# Antibody substitutions against an actinomycete acyl carrier protein

The surface covered by the antibody Fv lay mostly on the C-terminal helices of an actinomycete acyl carrier protein, extending to nearby loops and both ends of the chain. It mixed acidic and basic side chains with hydrophobic ones.

Target sequence: MDKTELRLDELKRIMRECGAEDAAGLDGDVLDVPFKELGLDSLAVMEIGARVERDYGVEMPDDVMDKLQTPRETLDFVNHRLPAA

Starting antibody: VH: QVQLVQSGAEVKKPGASVKVSCKASGYTFTDDAMHWVRQAPGQGLEWIGWILLPDVFTYYNQKFKNRVTMTRDTSTSTAYMELSRLRSEDTAVYYCAREGKSGSNNILGLDIWGQGTTLTVSS VL: DIQMTQSPSSLSASVGDRVTITCKASQSVNFRGVNRLNWYQQKPGKAPKLLIYAASNLQSGVPSRFSGSGSGTDFTLTISPVQAEDFATYYCQQGNHDPYTFGAGTKLELK

Backbone model:
């Protein structure tokens, strides 16, 4: 099935795979926590973007990726571009 | 009824700034993206950028070289576009336009447009 | 940036004619079967008006004499039959890639 929504739990899974090595820090509500405070440097954030682009097809330009600071912003951007279910 | 009403015409000198407002009514302002598009006299449409209204996330056309800022005020359902360091080439009609979800399950058309704000930049 | 090439830049038609306007994108604008290509009509002194979204969907309130077709990179707006009120400039626009881009426009002149 084509993916029609990026959910927080799936984004957390991607964040863990891309270098958020403190998995316990992601178990709470992290929507508004900056990626830096979650242990994700700029290379990790770019890798998250590449994974999302590959898995969801949403184009993630570098200047968008430079501005995305939180999981909420990432979900809002990606889900705005996805077709409805 | 859904509509976008923009602020009135502006006359500016080179080097000044302008801030154009776009007041939305008839829909939930924070559900959509707002785009800004301009049209110089006798020319086609030029996309300036968009703002996602829930979290004030913005994307700007690189042509504007950090001269543009888009903001919003949710308490008045008003979007704003500010253009700084104005040049004579910035003379144009500036439009706000909604990218709505209505009618097609997140089909990203600019379905509602403001009436336009004419900016004249001259010495 | 994605280039949007419209043809022709202008054309003349009589009331009752069938008119086609083409738009070619430099890259595919198809996203999972949805072509993010829109058509607008603009009359002098007025804001653009959305006619067709997602290549082929007629916007509410737009007469059925307007239709859109195409996929991927090649798109067509058809007006049949042309009416006197259709004198205007028509723009295609892609909304799949940032930045969004418009074609240069096609001016339809009646008679």
């Amino acid at each position: 099935m084509d993916k029609t929504e990026l959910r927080l739990d799936e984004l957390k899974r991607i964040m863990r795979e891309c270098g958020a090595e403190d998995a316990a820090g992601l178990d709470g509500d992290v929507l508004d926590v900056p990626f830096k405070e979650l242990g994700l440097d700029s290379l990790a954030v770019m890798e998250i973007g590449a994974r999302v682009e590959r898995d969801y097809g949403v184009e993630m330009p570098d200047d968008v990726m430079d501005k995305l600071q939180t999981p909420r912003e990432t979900l809002d951007f990606v889900n705005h571009r996805l077709p409805a279910a | 009824q859904v509509q976008l009403v923009q602020s009135g015409a502006e006359v500016k000198k080179p080097g000044a700034s302008v801030k154009v407002s776009c007041k939305a009514s008839g829909y939930t302002f924070t559900d959509d993206a707002m785009h800004w598009v301009r049209q110089a006299p006798g020319q086609g449409l030029e996309w300036i950028g968009w703002i996602l209204l829930p979290d004030v996330f913005t994307y700007y056309n690189q042509k504007f070289k950090n001269r543009v800022t888009m903001t919003r005020d949710t308490s008045t359902s008003t979007a704003y576009m500010e253009l700084s360091r104005l040049r004579s080439e910035d003379t144009a009609v500036y439009y706000c336009a909604r990218e709505g979800k209505s009618g097609s399950n997140n089909i990203l058309g600019l379905d509602i447009w403001g009436q336009g704000t004419t900016l004249t930049v001259s010495s | 940036d994605i280039q949007m090439t419209q043809s022709p830049s202008s054309l003349s038609a009589s009331v009752g004619d069938r008119v086609t306007i083409t738009c070619k994108a430099s890259q595919s604008v198809n996203f999972r079967g949805v072509n993010r290509l829109n058509w607008y009509q603009q009359k002098p002194g007025k804001a653009p008006k959305l006619l067709i979204y997602a290549a082929s969907n007629l916007q509410s309130g737009v007469p059925s004499r307007f239709s859109g077709s195409g996929s991927g990179t090649d798109f067509t707006l058809t007006i049949s039959p042309v009416q006197a009120e259709d004198f205007a400039t028509y723009y295609c626009q892609q909304g799949n890639h940032d930045p969004y881009t418009f074609g240069a426009g096609t001016k339809l002149e009646l008679k």

All structures and binding effects described here, however plausible, were computed and not measured. Antibody residues are labelled heavy or light and numbered sequentially along each chain; unlabelled residues belong to the target. Each step was made on, and compared with, the best design so far.

1. Arginine was put in place of heavy Tyr59, a CDR-H2 residue that hydrogen-bonded to Asp63 and rested against Asp63 and Val64. Predicted binding was weaker, and tyrosine stayed. The variant could not be placed reliably, but a positive charge near Asp63 apparently did not make up for the ring.

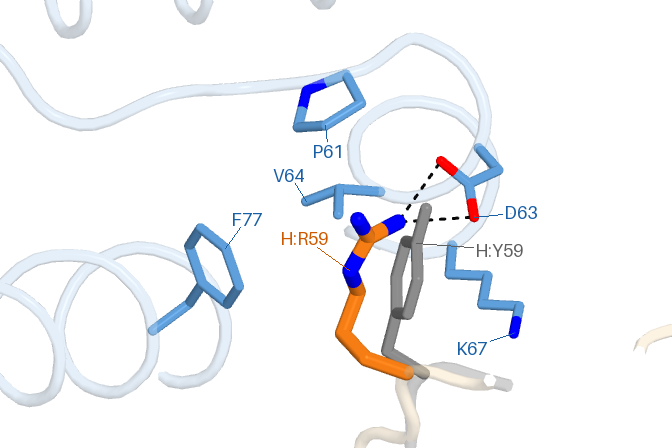
Arginine (orange) in place of heavy Tyr59 (gray), with target Asp63, Val64 and Lys67 (blue). Here and below, any dashes link polar atoms that lie close in one sampled model; only those that persist from model to model count as bonds in the text.

2. This step combined arginine in place of heavy Ala33, which grazed His80 from CDR-H1, with phenylalanine in place of heavy Tyr59, the partner of Asp63 and Val64. The pair was predicted to be strongly deleterious and was dropped. With no dependable structure, this step alone could not distinguish crowding by arginine from loss of the hydroxyl.

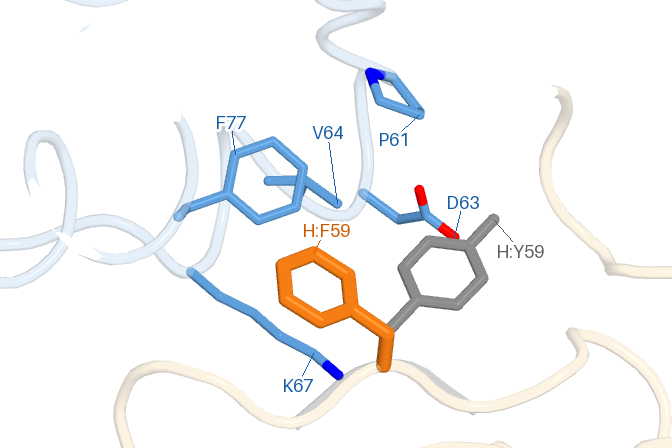
Phenylalanine in place of heavy Tyr59, overlaid on the earlier pose, with target Asp63 and Val64.

3. Leucine was tried in place of light Arg32, which reached from CDR-L1 to Asp2 and Lys3 and hydrogen-bonded to the backbone of Lys3 and Tyr56. The substitution was predicted to weaken binding and was discarded. Its geometry was uncertain, although leucine's lack of side-chain hydrogen-bond donors offered a likely explanation.

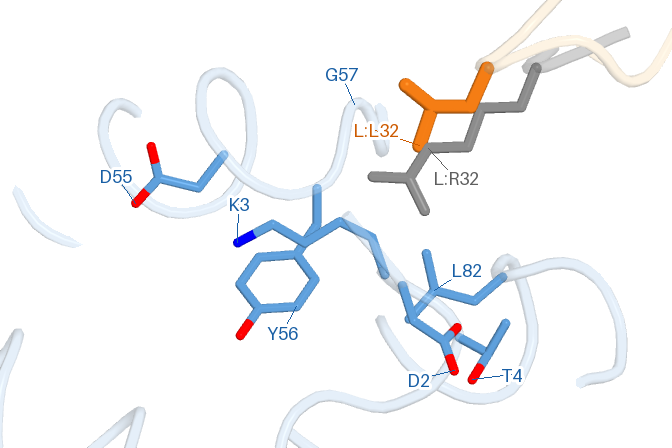
Leucine in place of light Arg32, with target Asp2, Lys3 and Tyr56.

4. Methionine went in place of heavy Phe57, whose CDR-H2 ring lay against Val64, Lys67, Leu68 and Phe77. The variant was inferior by the score, so phenylalanine remained. No trustworthy pose emerged; a rigid ring may have fitted this largely hydrophobic patch better than a flexible chain.

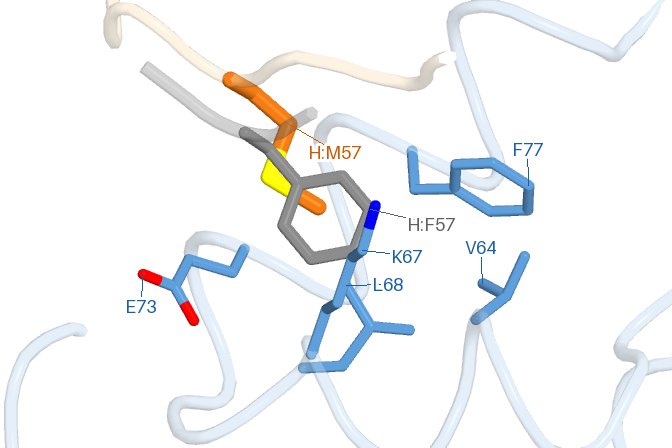
Methionine in place of heavy Phe57, with target Val64, Leu68 and Phe77.

5. Phenylalanine in place of heavy Tyr59 was now tested alone, removing the hydroxyl that bonded to Asp63. It was predicted to be roughly neutral and was not adopted. The ring still lay against Asp63 and Val64, suggesting that packing mattered more than the hydrogen bond. This also implicated heavy Arg33 in the loss at step 2.

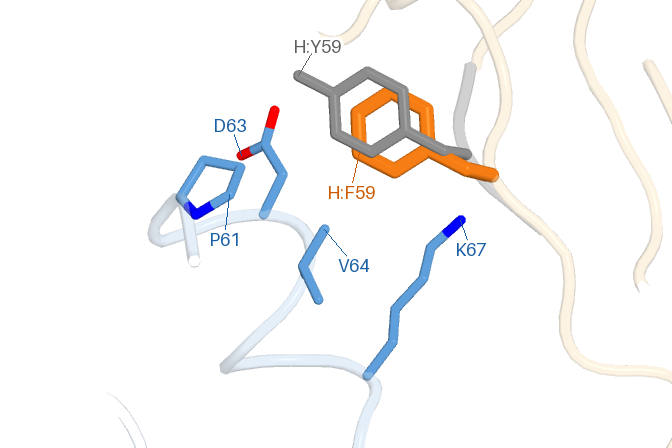
Phenylalanine in place of heavy Tyr59, with target Pro61, Asp63 and Val64.

6. Serine was put in place of heavy Asp55, which held a negative charge in CDR-H2 against the similarly charged Glu73 and Asp76. Predicted binding was stronger, and the substitution was carried forward. Serine contacted Arg72, Glu73 and Asp76, hydrogen-bonding to Asp76 through both backbone and side chain. Heavy Pro54 also gained contact with Asp76, and heavy Phe57 with Glu73. Relief of repulsion probably let the loop settle against the helix.

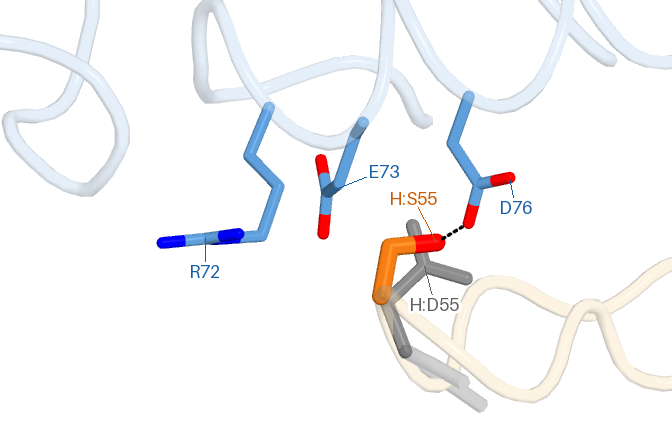
Serine in place of heavy Asp55, with target Arg72, Glu73 and Asp76.

7. Glycine in place of heavy Ser104, which brushed Ala84 from CDR-H3, accompanied leucine in place of light Arg36, a CDR-L1 residue bonded to the backbone of Arg81. Together they were predicted to strengthen binding, and both were kept. Leucine rested on Pro83, while glycine made no lasting contact. Heavy Asn105 newly touched Pro83 and Ala84 and hydrogen-bonded to the backbone of Leu82. Hydrophobic packing, a more pliable CDR-H3 or both could have been responsible.

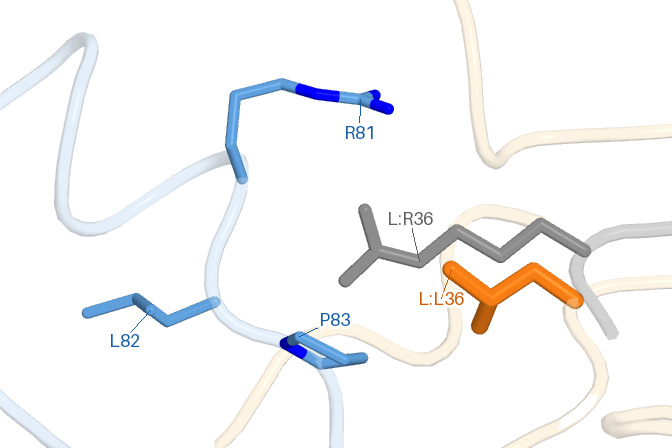
Leucine in place of light Arg36, with target Arg81, Leu82 and Pro83.

8. Glutamine went in place of heavy Leu52, which contacted Asp76, Phe77 and His80 from CDR-H2, and proline in place of heavy Ser55, the hydrogen-bond partner of Asp76. Predicted binding was much weaker, and neither was kept. Glutamine only skimmed His80, proline touched Arg72 and Asp76 without hydrogen bonds, and heavy Thr58 lost a bond to Lys67. Both the reduced packing and proline's lack of an amide hydrogen or hydroxyl may have contributed.

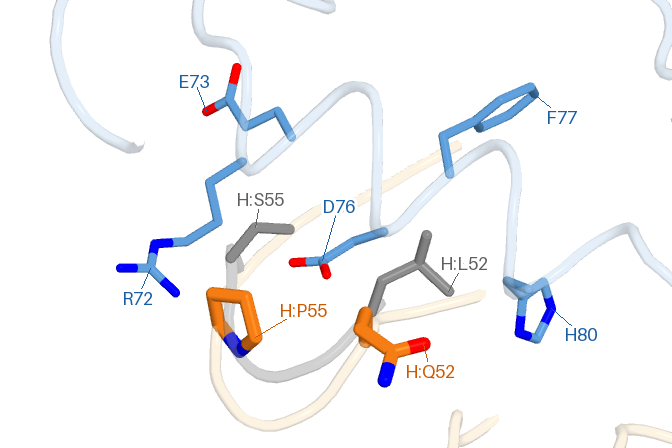
Glutamine in place of heavy Leu52 and proline in place of heavy Ser55, with target Asp76, Phe77 and His80.

9. Tyrosine in place of light Phe31 was paired with glutamate in place of light Arg32. The phenylalanine had covered Gly57, Val58, Leu82 and Pro83; the arginine had formed a salt bridge with Asp2 and bonded to the backbone of Lys3, Asp55 and Tyr56. The pair was predicted to weaken binding greatly and was rejected. Tyrosine bonded to the Tyr56 backbone but left Val58 and Leu82, glutamate found no steady partner, and heavy Asn105 lost its bond to Leu82. Charge reversal beside Asp2 was a plausible cause, though it was not isolated.

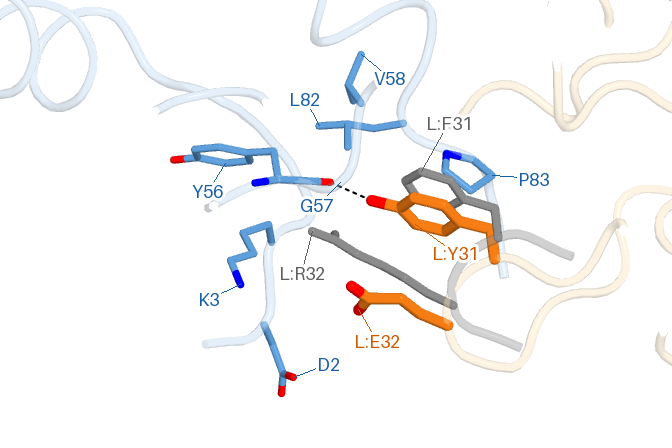
Tyrosine in place of light Phe31 and glutamate in place of light Arg32, with target Asp2, Tyr56 and Pro83.

10. Threonine was put in place of heavy Ser55, which bonded to Asp76, and lysine in place of heavy Tyr59, which lay on Asp63 and Val64. This variant was far inferior by the score and was set aside. It gave no reliable pose. Loss of the ring recalled step 1, but threonine's extra methyl group might also have crowded the helix.

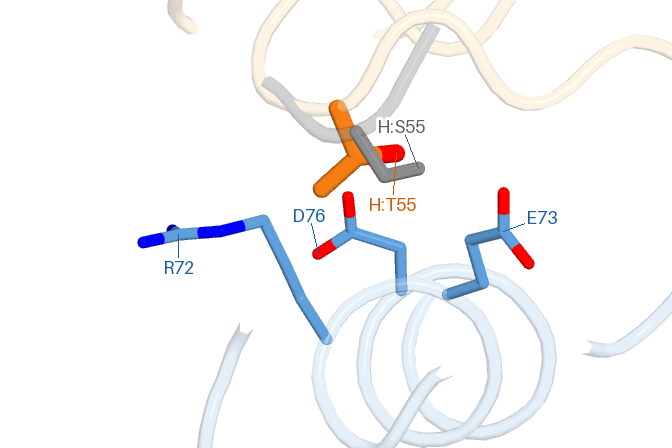
Threonine in place of heavy Ser55, overlaid on the earlier pose, with target Arg72, Glu73 and Asp76.

11. Glutamine was tried in place of heavy Thr58, a CDR-H2 residue that held Lys67 through backbone and side-chain hydrogen bonds. The substitution was predicted to be deleterious, and threonine stayed. Only the backbone bond survived, while heavy Ser55 lost its backbone bond to Asp76 and heavy Phe57 its contact with Glu73. Threonine may therefore have helped to position the whole loop.

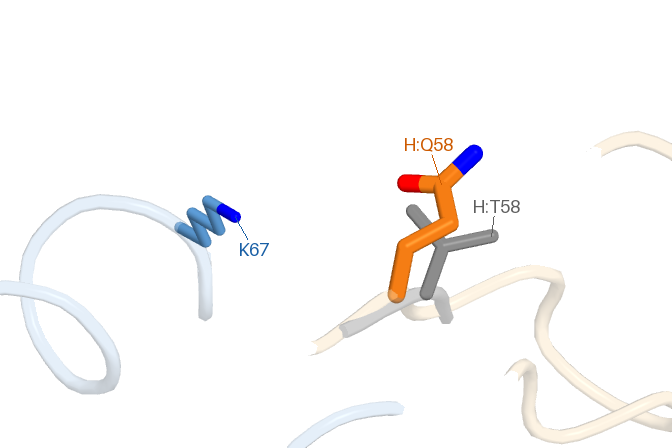
Glutamine in place of heavy Thr58, with target Lys67.

12. Tyrosine went in place of heavy Trp50, which leaned on Phe77 from CDR-H2. It was predicted to be beneficial, and this became the best design so far. The new ring lay against His80 instead. A smaller aromatic may have fitted more easily, although the exchange of contacts did not itself explain the gain.

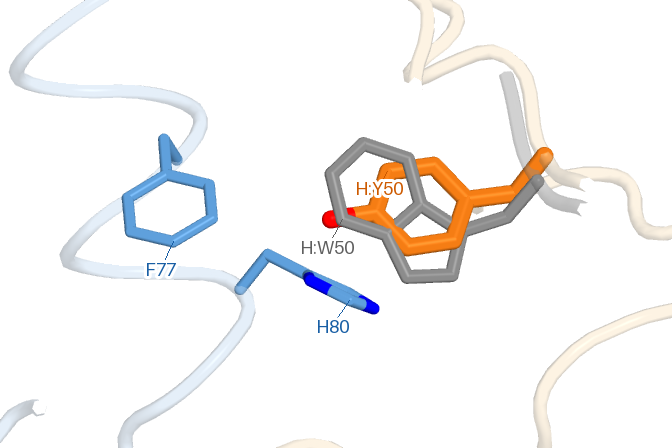
Tyrosine in place of heavy Trp50, with target Phe77 and His80.

13. Alanine was put in place of heavy Ser102, a CDR-H3 residue in glancing contact with Ala84. Predicted binding was essentially unchanged, and serine was retained. Alanine touched Ala84 just as lightly, and heavy Asn105 gained a hydrogen bond to the Thr4 backbone without evident benefit. The serine hydroxyl seemed to contribute little.

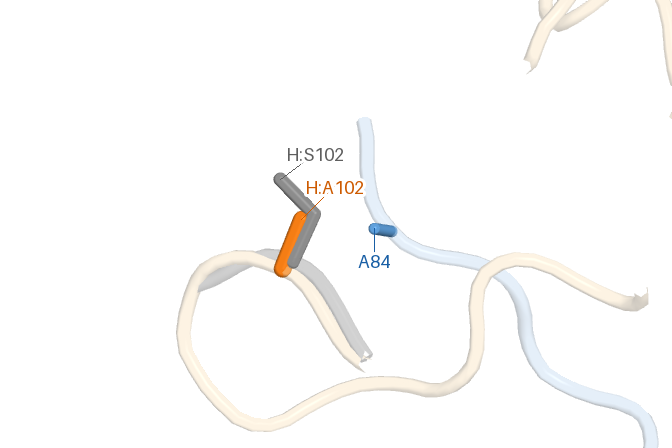
Alanine in place of heavy Ser102, with target Ala84.

14. Glutamate was tried in place of heavy Asn106 in CDR-H3, which lay against His80, bonded to its backbone and shared a backbone-to-backbone hydrogen bond with Ala84. The substitution was predicted to be severely deleterious and was dropped. Glutamate held no stable contact, heavy Tyr50 and heavy Leu108 both left His80, and heavy Asn105 lost its bond to Leu82. A longer, charged side chain lacking the amide donor probably unseated the loop.

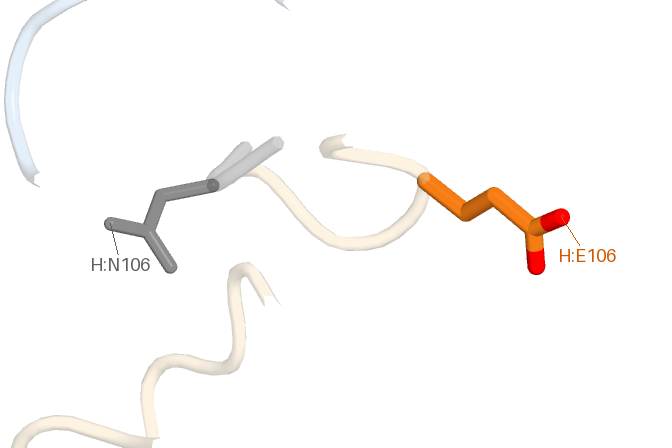
Glutamate in place of heavy Asn106, with the earlier antibody overlaid on the new pose.

15. Tyrosine was put in place of heavy Leu52, which sat against Asp76, Phe77 and His80. Predicted binding was far weaker, so leucine remained. Tyrosine reached Asp76 and His80 but not Phe77. Heavy Pro54 parted from Asp76, and heavy Ser55 lost its Glu73 contact and its backbone bond to Asp76. The bulkier ring likely pushed CDR-H2 off the helix.

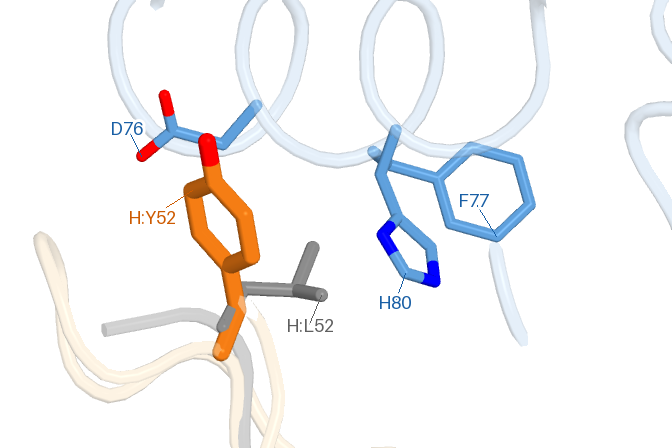
Tyrosine in place of heavy Leu52, with target Asp76, Phe77 and His80.

The best design overall came from step 12, with predicted binding much stronger than at the start and a confidently modelled interface. It carried tyrosine in place of heavy Trp50, serine in place of heavy Asp55, glycine in place of heavy Ser104 and leucine in place of light Arg36.

Final antibody: VH: QVQLVQSGAEVKKPGASVKVSCKASGYTFTDDAMHWVRQAPGQGLEWIGYILLPSVFTYYNQKFKNRVTMTRDTSTSTAYMELSRLRSEDTAVYYCAREGKSGGNNILGLDIWGQGTTLTVSS VL: DIQMTQSPSSLSASVGDRVTITCKASQSVNFRGVNLLNWYQQKPGKAPKLLIYAASNLQSGVPSRFSGSGSGTDFTLTISPVQAEDFATYYCQQGNHDPYTFGAGTKLELK

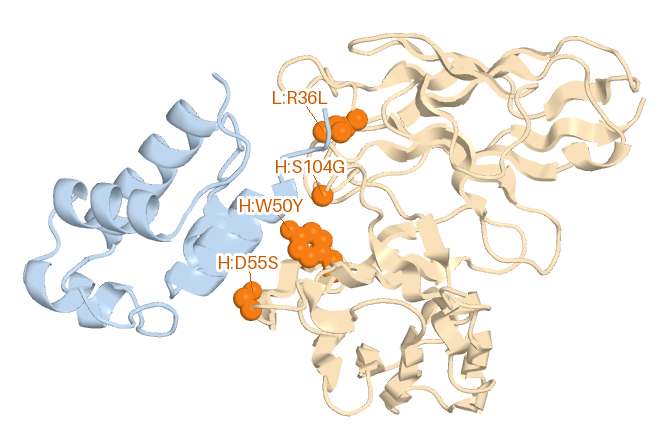
The final complex, with the target pale blue, the antibody pale orange and side chains differing from the start as orange spheres.

Against the target's helices, the predictions favored a closely fitted CDR-H2: tyrosine at heavy 50 beside His80, leucine at heavy 52, a small uncharged hydrogen-bond donor at heavy 55 facing Asp76, threonine at heavy 58 beside Lys67, and aromatic rings at heavy 57 and 59. Toward the target's chain ends, they favored asparagine at heavy 106 and arginine at light 32, both bonding to target backbone. Hydrophobic residues at light 31 and 36 around Pro83, and glycine at heavy 104, were supported only by paired substitutions. The predictions disfavored acidic residues at heavy 55 and 106, extra bulk at heavy 52 and probably heavy 33, and trading the ring at heavy 59 for a positive charge.